Mutating an antibody against a cobalamin biosynthesis protein

The starting design is an antibody Fv set against a cobalamin biosynthesis protein from unclassified Spirulinaceae. All structures and binding effects here are computed, and none is measured.

Target: MPSLSAVLWVGIGSQRGVAMSTLAASVQQCLQQHHLPIAVIAGLATLTSKANEPALLALSQAYGWPLLSFTAAELREIATPNPSVTVAGYTGTPSVAEAAALRAARRADPSSQLLIPKQIYRQPRSPYAVTLAIASTQRHAAGAEPSQA

Starting design: VH: EVQLQESGPSLVKPSQTLSLTCSVTGDSITDGHWSWIRKFPGNKLEYMGYIANNGNIYYHPSLKSRISITRDTSKNQYYLQLNSVTTEDTATYYCASLNHFVWGAGTTVTVSS VL: DIVLTQSPATLSVTPGDSVSLSCRASQSVKDVFHWYQQKSHESPRLLIKYATVSMSGIPSRFSGSGSGTDFTLSINSVETEDFGMYFCQQRYDEPKTFGGGTKLEIK

Predicted structure:
Amino acid sequence: MPSLSAVLWVGIGSQRGVAMSTLAASVQQCLQQHHLPIAVIAGLATLTSKANEPALLALSQAYGWPLLSFTAAELREIATPNPSVTVAGYTGTPSVAEAAALRAARRADPSSQLLIPKQIYRQPRSPYAVTLAIASTQRHAAGAEPSQA
Amino acid sequence: EVQLQESGPSLVKPSQTLSLTCSVTGDSITDGHWSWIRKFPGNKLEYMGYIANNGNIYYHPSLKSRISITRDTSKNQYYLQLNSVTTEDTATYYCASLNHFVWGAGTTVTVSS
Amino acid sequence: DIVLTQSPATLSVTPGDSVSLSCRASQSVKDVFHWYQQKSHESPRLLIKYATVSMSGIPSRFSGSGSGTDFTLSINSVETEDFGMYFCQQRYDEPKTFGGGTKLEIK
Repeated sequence: MPSLSAVLWVGIGSQRGVAMSTLAASVQQCLQQHHLPIAVIAGLATLTSKANEPALLALSQAYGWPLLSFTAAELREIATPNPSVTVAGYTGTPSVAEAAALRAARRADPSSQLLIPKQIYRQPRSPYAVTLAIASTQRHAAGAEPSQA
Repeated sequence: EVQLQESGPSLVKPSQTLSLTCSVTGDSITDGHWSWIRKFPGNKLEYMGYIANNGNIYYHPSLKSRISITRDTSKNQYYLQLNSVTTEDTATYYCASLNHFVWGAGTTVTVSS
Repeated sequence: DIVLTQSPATLSVTPGDSVSLSCRASQSVKDVFHWYQQKSHESPRLLIKYATVSMSGIPSRFSGSGSGTDFTLSINSVETEDFGMYFCQQRYDEPKTFGGGTKLEIK
């Protein structure tokens, strides 16, 4: 019985004017560092205000990753978690990249969790930092599979 | 399962506008990237452009002055218009999903007086 | 534009033969590289994505290898349903481009 596979949603941000190659190298570096295969990426997630950035569209098109976007208000809904669980001793909220990744993954699977928290990448010869985060779906085959533990 | 189907005229006269429709089933058109690709006589394939899931558009630079790609989300359709066609635009035209890697059946368009 | 050169243009083989189809890019496309099959009167079908990842439902006799500029599609023990056109595609750099195709035909 094949087990169901989790898929990954990549939350991504950078400044306007970034090159597609800078975004691609940063995603590849993140996948390599965390031993994640490119084939399980289902899509990209970002702020609505960044959804028209040419480099993000080019990355989405080149790799066949749908680009989902969310308004700041939609992302703040993720940022108000259970008050009894605080992040790092601050009234922390997920970053934009983290919230976008989670929101995208939870469209398909409400139980999705953050797998890779915010990472920041800088490529040689680029002035742009690229912010990445990765959320993973949790999938179950009802009545037919061992538990996913 | 995502399916795509082209429709439109099979014959267009030079200098006219070629208009094609792609009907999409099995996915919402706002959830994917939707492209037009053509195959010339002699088996040369050309990627013409796409409309992204958020409505943003890319056109091949050689076609940019005469191509238009649009969509109608209520009909789950997207469209190609190619203005000022010549006999060199004779080809089989495909709509295709970039994120599913699925192609329509193709429609052959001849440009001839 | 990145030029993809497929070779050979035609392969004439007997069912049961094993073959390799080559595609060479004029500059690196990393692994953003795909193989399609197109049979007569059909639309292209994706066989391999990202140079090496076989699509669900594709027979195991098909495999892809390579990265950067040199890519190979291998078919072990060709079957009669395998005859047709094979195209490579790069999507790394715009405009996206295709190779000229390899025709696999019965000898």

Binder residues carry H: (heavy) or L: (light), numbered sequentially along each chain; target residues have no prefix. The Fv sits over a helix ending at Tyr63 and the loop beyond it. The heavy chain meets Ser60, Gln61, Gly64, Pro66, Leu67 and Arg107, while L:Val32 and L:Tyr50 lie against Tyr63. Each mutant is built on the incumbent, the best design so far.

H:Asn56 grazes Leu57, and H:Asn99 in CDR-H3 rests on Gly64 and Pro66. How does H:N56R + H:N99D affect predicted binding?

Result: Predicted binding strength falls sharply. No reliable pose emerges. Burying a charge against this uncharged loop may be costly, though either mutation could be responsible.

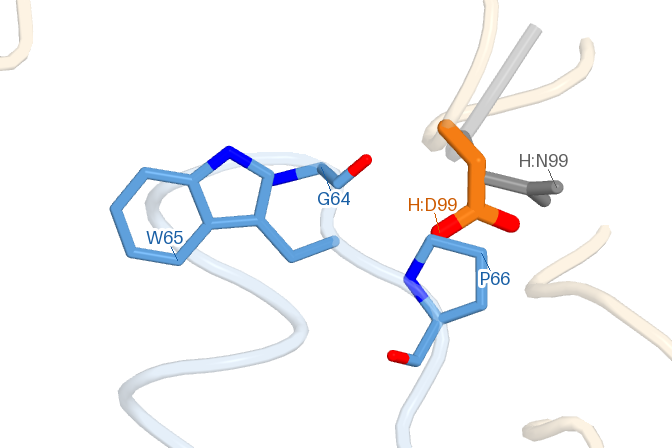
H:N99D beside Gly64, Trp65 and Pro66, with the old side chain gray, the new one orange and the target blue. Only one of the repeated predictions is pictured each time, with dashes for its possible hydrogen bonds; the text goes by what most predictions agree on, which may be fewer bonds.

In CDR-H2, H:Tyr50 lies against Gln61 and H:Asn53 hydrogen-bonds to the Leu67 backbone. Is weaker binding predicted for H:Y50Q + H:N53D?

Result: Yes, much weaker binding is predicted. The complex is uncertain. Glutamine lacks the ring's broad surface, and aspartate may be poorly compensated beside a backbone.

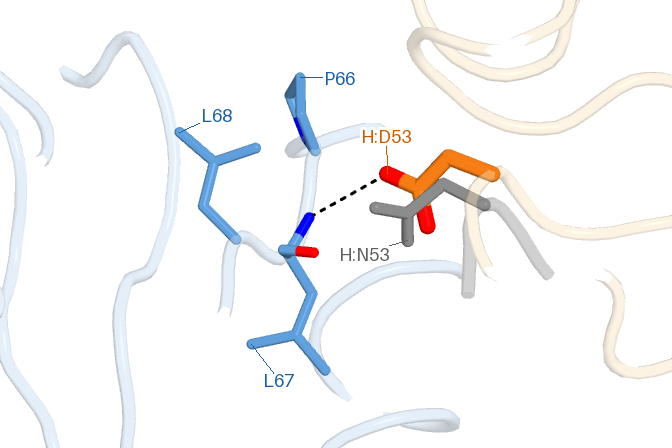
H:N53D beside Pro66, Leu67 and Leu68.

H:Asn53 holds Leu67, H:Asn56 grazes Leu57, and L:Tyr92 brushes Met20, Ser21, Ala62 and Tyr63. Is H:N53W + H:N56D + L:Y92L better, worse or the same?

Result: Far worse, by prediction. The Fv finds no convincing placement. Tryptophan may be too bulky to replace a small backbone-binding amide.

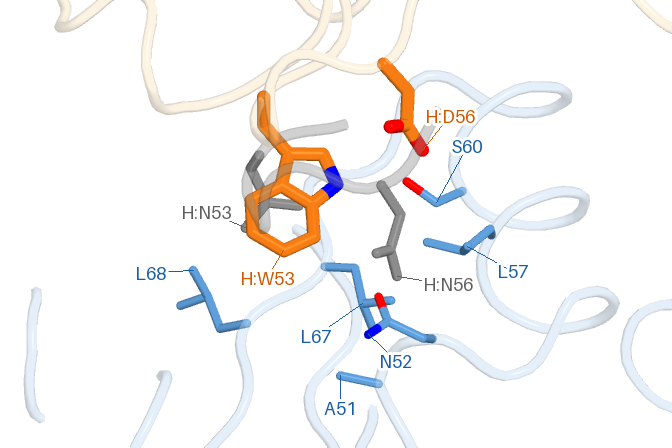
H:N53W + H:N56D near Leu57 and Leu67.

L:Tyr50 in CDR-L2 leans on Ile38 and Tyr63 and bonds to the latter's backbone; L:Arg91 just reaches Ala62. Identify the impact of L:Y50I + L:R91F.

Result: Computed binding strength drops greatly. The pose is unresolved. Isoleucine cannot supply a side-chain hydrogen bond, and phenylalanine may crowd the helix end.

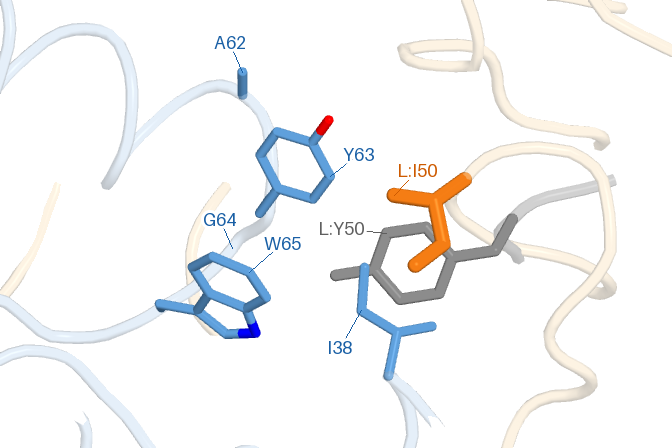
L:Y50I beside Ile38 and Tyr63.

H:His33 in CDR-H1 hydrogen-bonds to Ser60, while H:Asn56 and L:Tyr92 touch the target lightly. Is H:H33N + H:N56F + L:Y92D expected to bind less well?

Result: Yes, far poorer binding is expected. No dependable complex forms. Asparagine may fall short of Ser60, but its effect is not isolated.

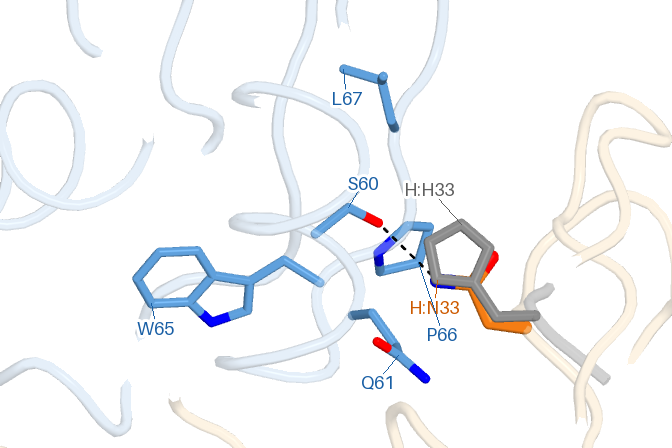
H:H33N near Ser60, Trp65 and Pro66.

H:His33 bonds to Ser60, L:Tyr50 engages Ile38 and Tyr63, and L:Lys96 skims Gln61 and Ala62. How does H:H33R + L:Y50I + L:K96N compare?

Result: Worse in the model. H:Arg33 lies on Leu57 and Gln61, and both it and L:Asn96 bond to Gln61. L:Ile50 keeps the packing without the hydrogen bond. The Fv shifts, gaining contacts at Ala62, Tyr63 and Gly64 but losing H:Asp31's salt bridge to Arg107, H:Tyr50's packing and H:Asn53's bond. These losses apparently outweigh the gains.

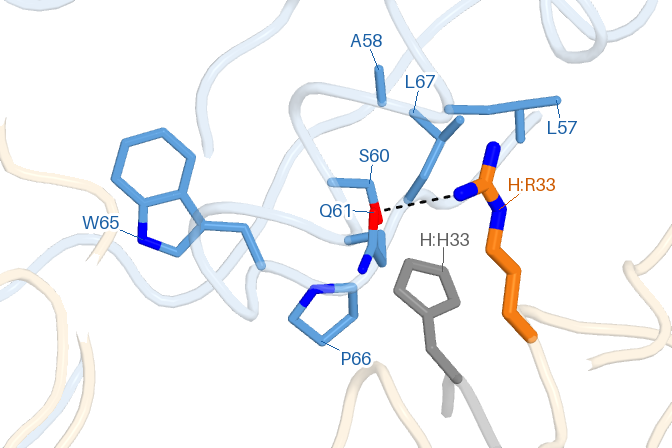
H:H33R near Leu57, Ser60 and Gln61.

H:Tyr50 covers Gln61, H:Asn56 grazes Leu57, and H:Leu98 skirts Gln61 and Gly64. What does H:Y50D + H:N56D + H:L98N do?

Result: Predicted binding weakens greatly. No trustworthy pose remains. Small polar groups probably replace ring and aliphatic surfaces poorly.

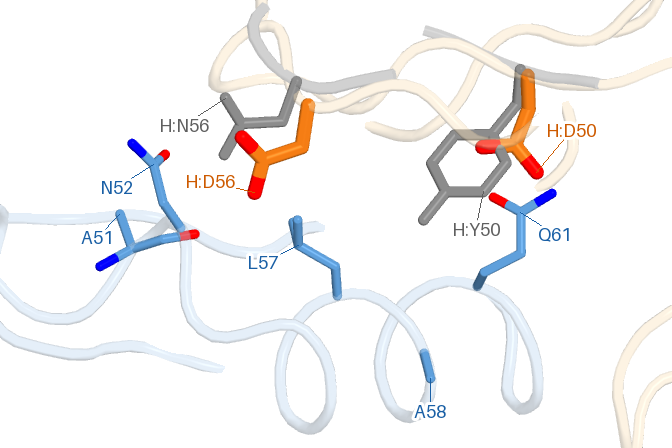
H:Y50D + H:N56D near Leu57 and Gln61, laid onto the incumbent's pose.

H:Gly32 and H:Ala52 make no lasting contact, and L:Arg91 in CDR-L3 just reaches Ala62. Is H:G32N + H:A52I + L:R91Q expected to bind less well?

Result: No, better binding is expected, and this mutant becomes the incumbent. L:Gln91 hydrogen-bonds to the Ala62 backbone, H:Asn32 brushes Pro66, and H:Ile52 brushes Leu57 and Gln61. H:His33 now rests on Trp65 and Pro66 and bonds to the Trp65 backbone. A compact amide plausibly suits the helix end, where backbone carbonyls lack helical partners, but the credit cannot be divided.

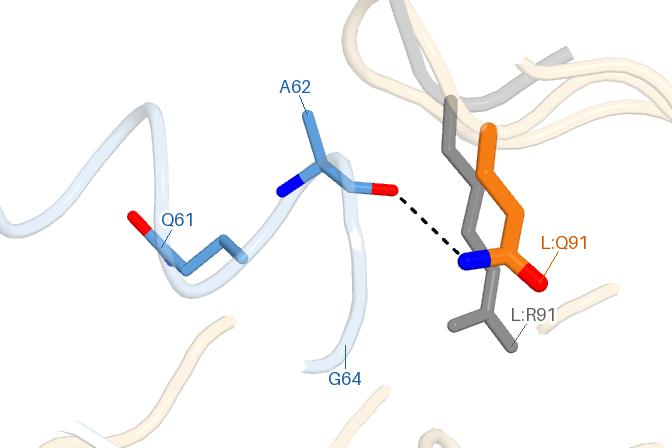
L:R91Q beside Gln61, Ala62 and Gly64.

H:Asp31 pairs with Arg107, H:Tyr50 covers and bonds to Gln61, and L:Tyr50 engages Ile38, Ala39 and Tyr63. Is H:D31S + H:Y50I + L:Y50D better, worse or the same?

Result: Much worse, as computed. The placement is unreliable, probably because a salt bridge and both rings go at once.

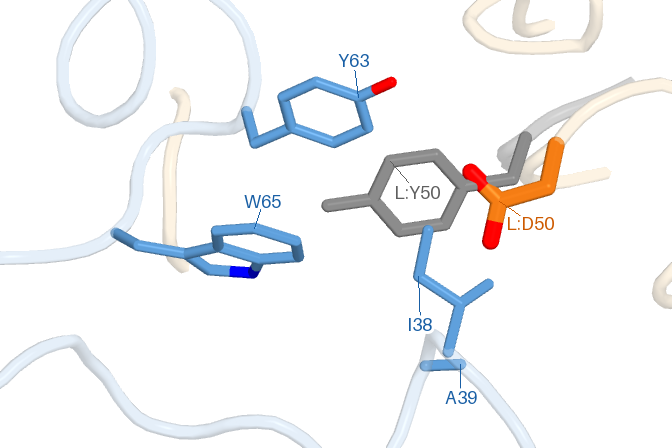
L:Y50D near Ile38, Ala39 and Tyr63, laid onto the incumbent's pose.

H:His33 bonds to Ser60 and Trp65 and lies along Gly64 to Pro66, H:Asn99 rests on Gly64 and Pro66, and L:Ser56 makes no lasting contact. Identify the impact of H:H33V + H:N99Q + L:S56T.

Result: Modelled binding strength falls steeply. No clear pose survives. Valine cannot reproduce histidine's hydrogen bonds, and glutamine may be too long for this close approach.

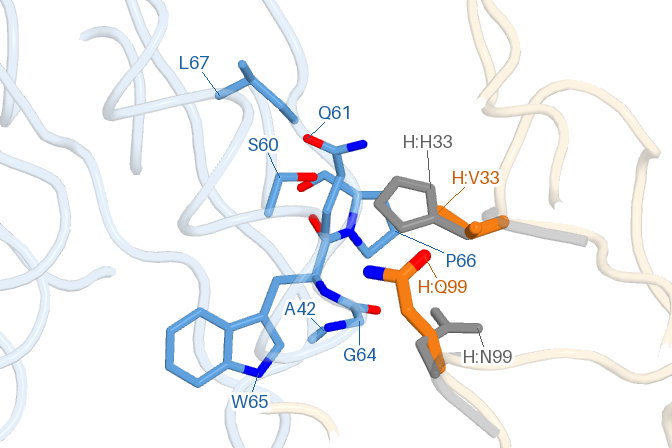
H:H33V + H:N99Q near Ser60, Gly64 and Pro66, laid onto the incumbent's pose.

H:Leu98 in CDR-H3 rests on Gly64, while L:Lys30 in CDR-L1 has no steady partner. Is weaker binding predicted for H:L98M + L:K30L?

Result: No, stronger binding is predicted, making this the incumbent. H:Met98 stays on Gly64, L:Leu30 grazes Ala24 and Tyr63, and H:His33 loses its packing on Trp65. Flexible methionine may fit better, or leucine may add nonpolar cover; the contacts do not settle it.

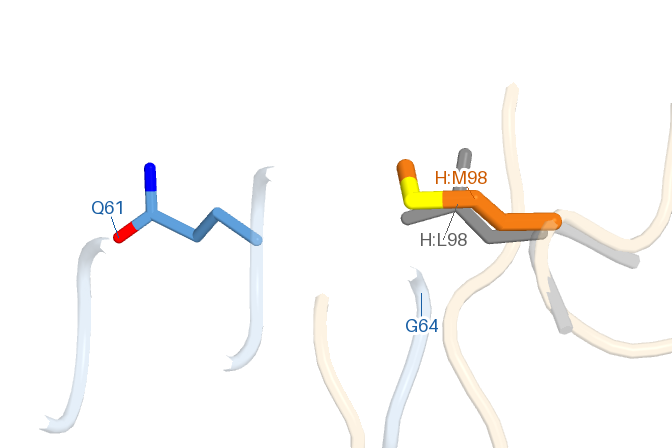
H:L98M beside Gln61 and Gly64.

H:His100 has no steady partner, L:Tyr92 lies on Met20, and L:Glu94 skims Gln61. How does H:H100Y + L:Y92G + L:E94D compare?

Result: About the same, by prediction. H:Tyr100 stays unengaged, L:Gly92 brushes Ala62, and L:Asp94 bonds to Gln61. H:Tyr58 loses its hold on Gln61, and L:Tyr50 its backbone bond. The new bond may offset some of this.

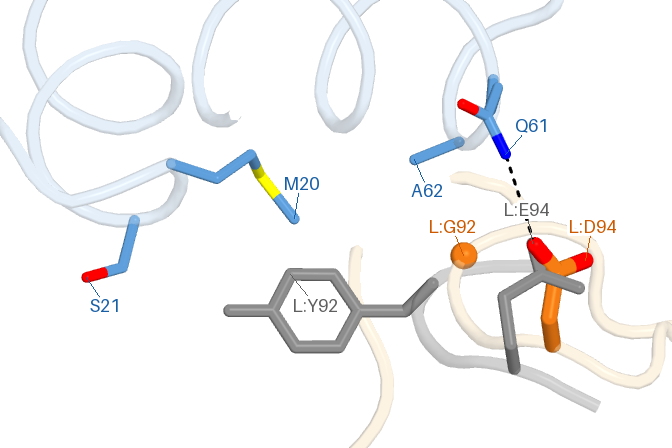
L:Y92G + L:E94D near Met20, Gln61 and Ala62.

H:Asn56 grazes Leu57, with L:Tyr92 on Met20 and L:Glu94 near Gln61. What does H:N56Q + L:Y92G + L:E94D do?

Result: Predicted binding is essentially unaffected. H:Gln56 bonds to the target's Asn52 and L:Tyr50 gains Ala39, while L:Gly92 and L:Asp94 touch only lightly. H:Tyr50 and H:Tyr58 lose their bonds to Gln61, so gains and losses seem to cancel.

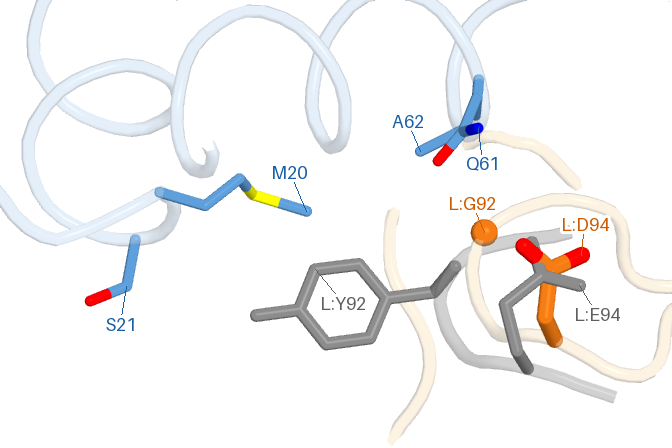
L:Y92G + L:E94D near Met20, Ser21 and Gln61.

H:Asn53 rests on Pro66 and bonds to Leu67, L:Asp31 bonds to Gln28 and Tyr63, and L:Tyr92 lies on Met20. Is H:N53L + L:D31V + L:Y92N expected to bind less well?

Result: Yes, far weaker binding is expected. The complex is uncertain. Leucine and valine cannot replace the hydrogen bonds, a likelier cause than losing a ring that glycine can stand in for.

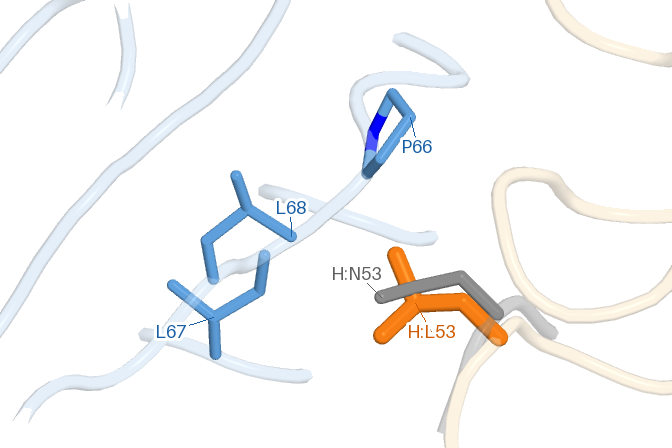
H:N53L beside Pro66 and Leu67, laid onto the incumbent's pose.

H:His100 is unengaged and L:Tyr92 lies on Met20. Is H:H100Y + L:Y92G better, worse or the same?

Result: Much the same in the model. H:Tyr100 finds no partner, L:Gly92 skims Met20 and Ala62, and L:Tyr50 gains Ala39. The ring on Met20 appears to contribute little.

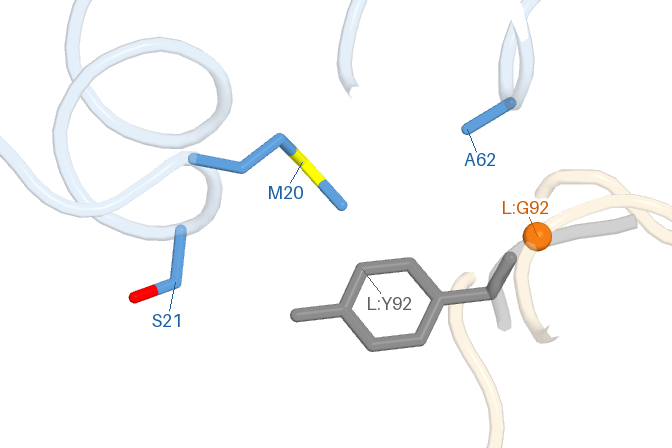
L:Y92G near Met20, Ser21 and Ala62.

H:Asn53 engages Pro66 and the Leu67 backbone, and L:Glu94 skims Gln61. Identify the impact of H:N53D + L:E94R.

Result: Computed binding strength drops sharply. Yet H:Asp53 and L:Arg94 keep the old contacts, which therefore do not explain the drop. Either new charge could be poorly accommodated.

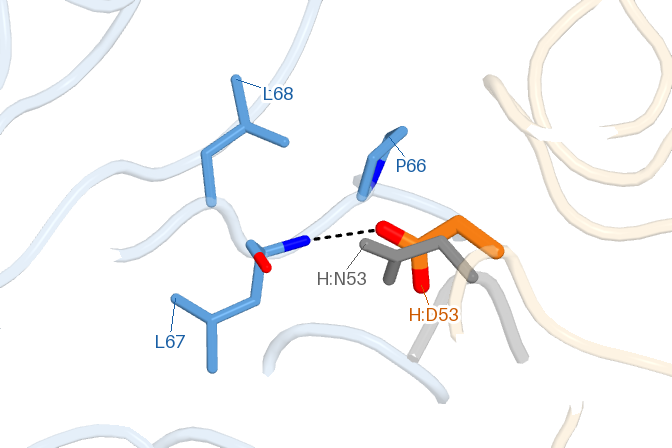
H:N53D beside Pro66, Leu67 and Leu68.

H:Ile29 has no lasting target contact, and L:Tyr92 lies on Met20. Is weaker binding predicted for H:I29V + L:Y92G?

Result: No, comparable binding is predicted. H:Val29 stays unengaged, L:Gly92 brushes Ala62, and L:Tyr50 again gains Ala39. Both mutated positions seem peripheral.

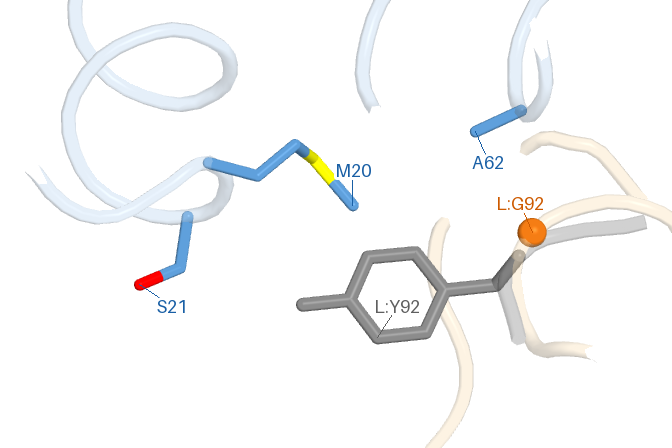
L:Y92G near Met20, Ser21 and Ala62.

The best design carries H:G32N + H:A52I + H:L98M + L:K30L + L:R91Q. It is predicted to bind far better than the start, with a confidently modelled interface.

Final design: VH: EVQLQESGPSLVKPSQTLSLTCSVTGDSITDNHWSWIRKFPGNKLEYMGYIINNGNIYYHPSLKSRISITRDTSKNQYYLQLNSVTTEDTATYYCASMNHFVWGAGTTVTVSS VL: DIVLTQSPATLSVTPGDSVSLSCRASQSVLDVFHWYQQKSHESPRLLIKYATVSMSGIPSRFSGSGSGTDFTLSINSVETEDFGMYFCQQQYDEPKTFGGGTKLEIK

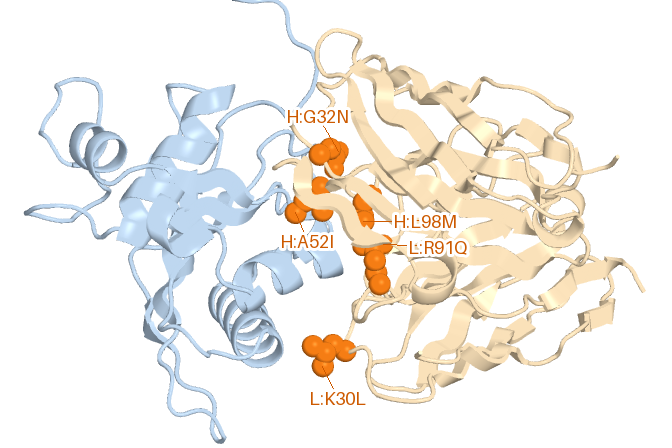
The final complex, with the target pale blue, the binder pale orange and side chains differing from the start as orange spheres.

The predictions favor polar side chains that reach the target's backbone from Ser60 to Leu67: H:His33 at Ser60 and Trp65, L:Lys96 at Gln61, L:Gln91 at Ala62, L:Tyr50 at Tyr63 and H:Asn53 at Leu67. Around these, they favor H:Tyr50 and H:Tyr58 on Gln61, H:Met98 and H:Asn99 on Gly64, and nonpolar packing on Ile38, Ala39 and Tyr63. Aspartates suit the places where partners await, H:Asp31 at Arg107 and L:Asp31 at Gln28 and Tyr63. H:Ile29, H:His100 and L:Tyr92 tolerate the replacements valine, tyrosine and glycine, respectively, without predicted gain.

The predictions disfavor replacing H:His33, H:Asn53, H:Asn99 or either chain's Tyr50, and adding charge beside the loop's backbone. Since mutations always come in groups, these warnings rest on recurring patterns rather than isolated effects.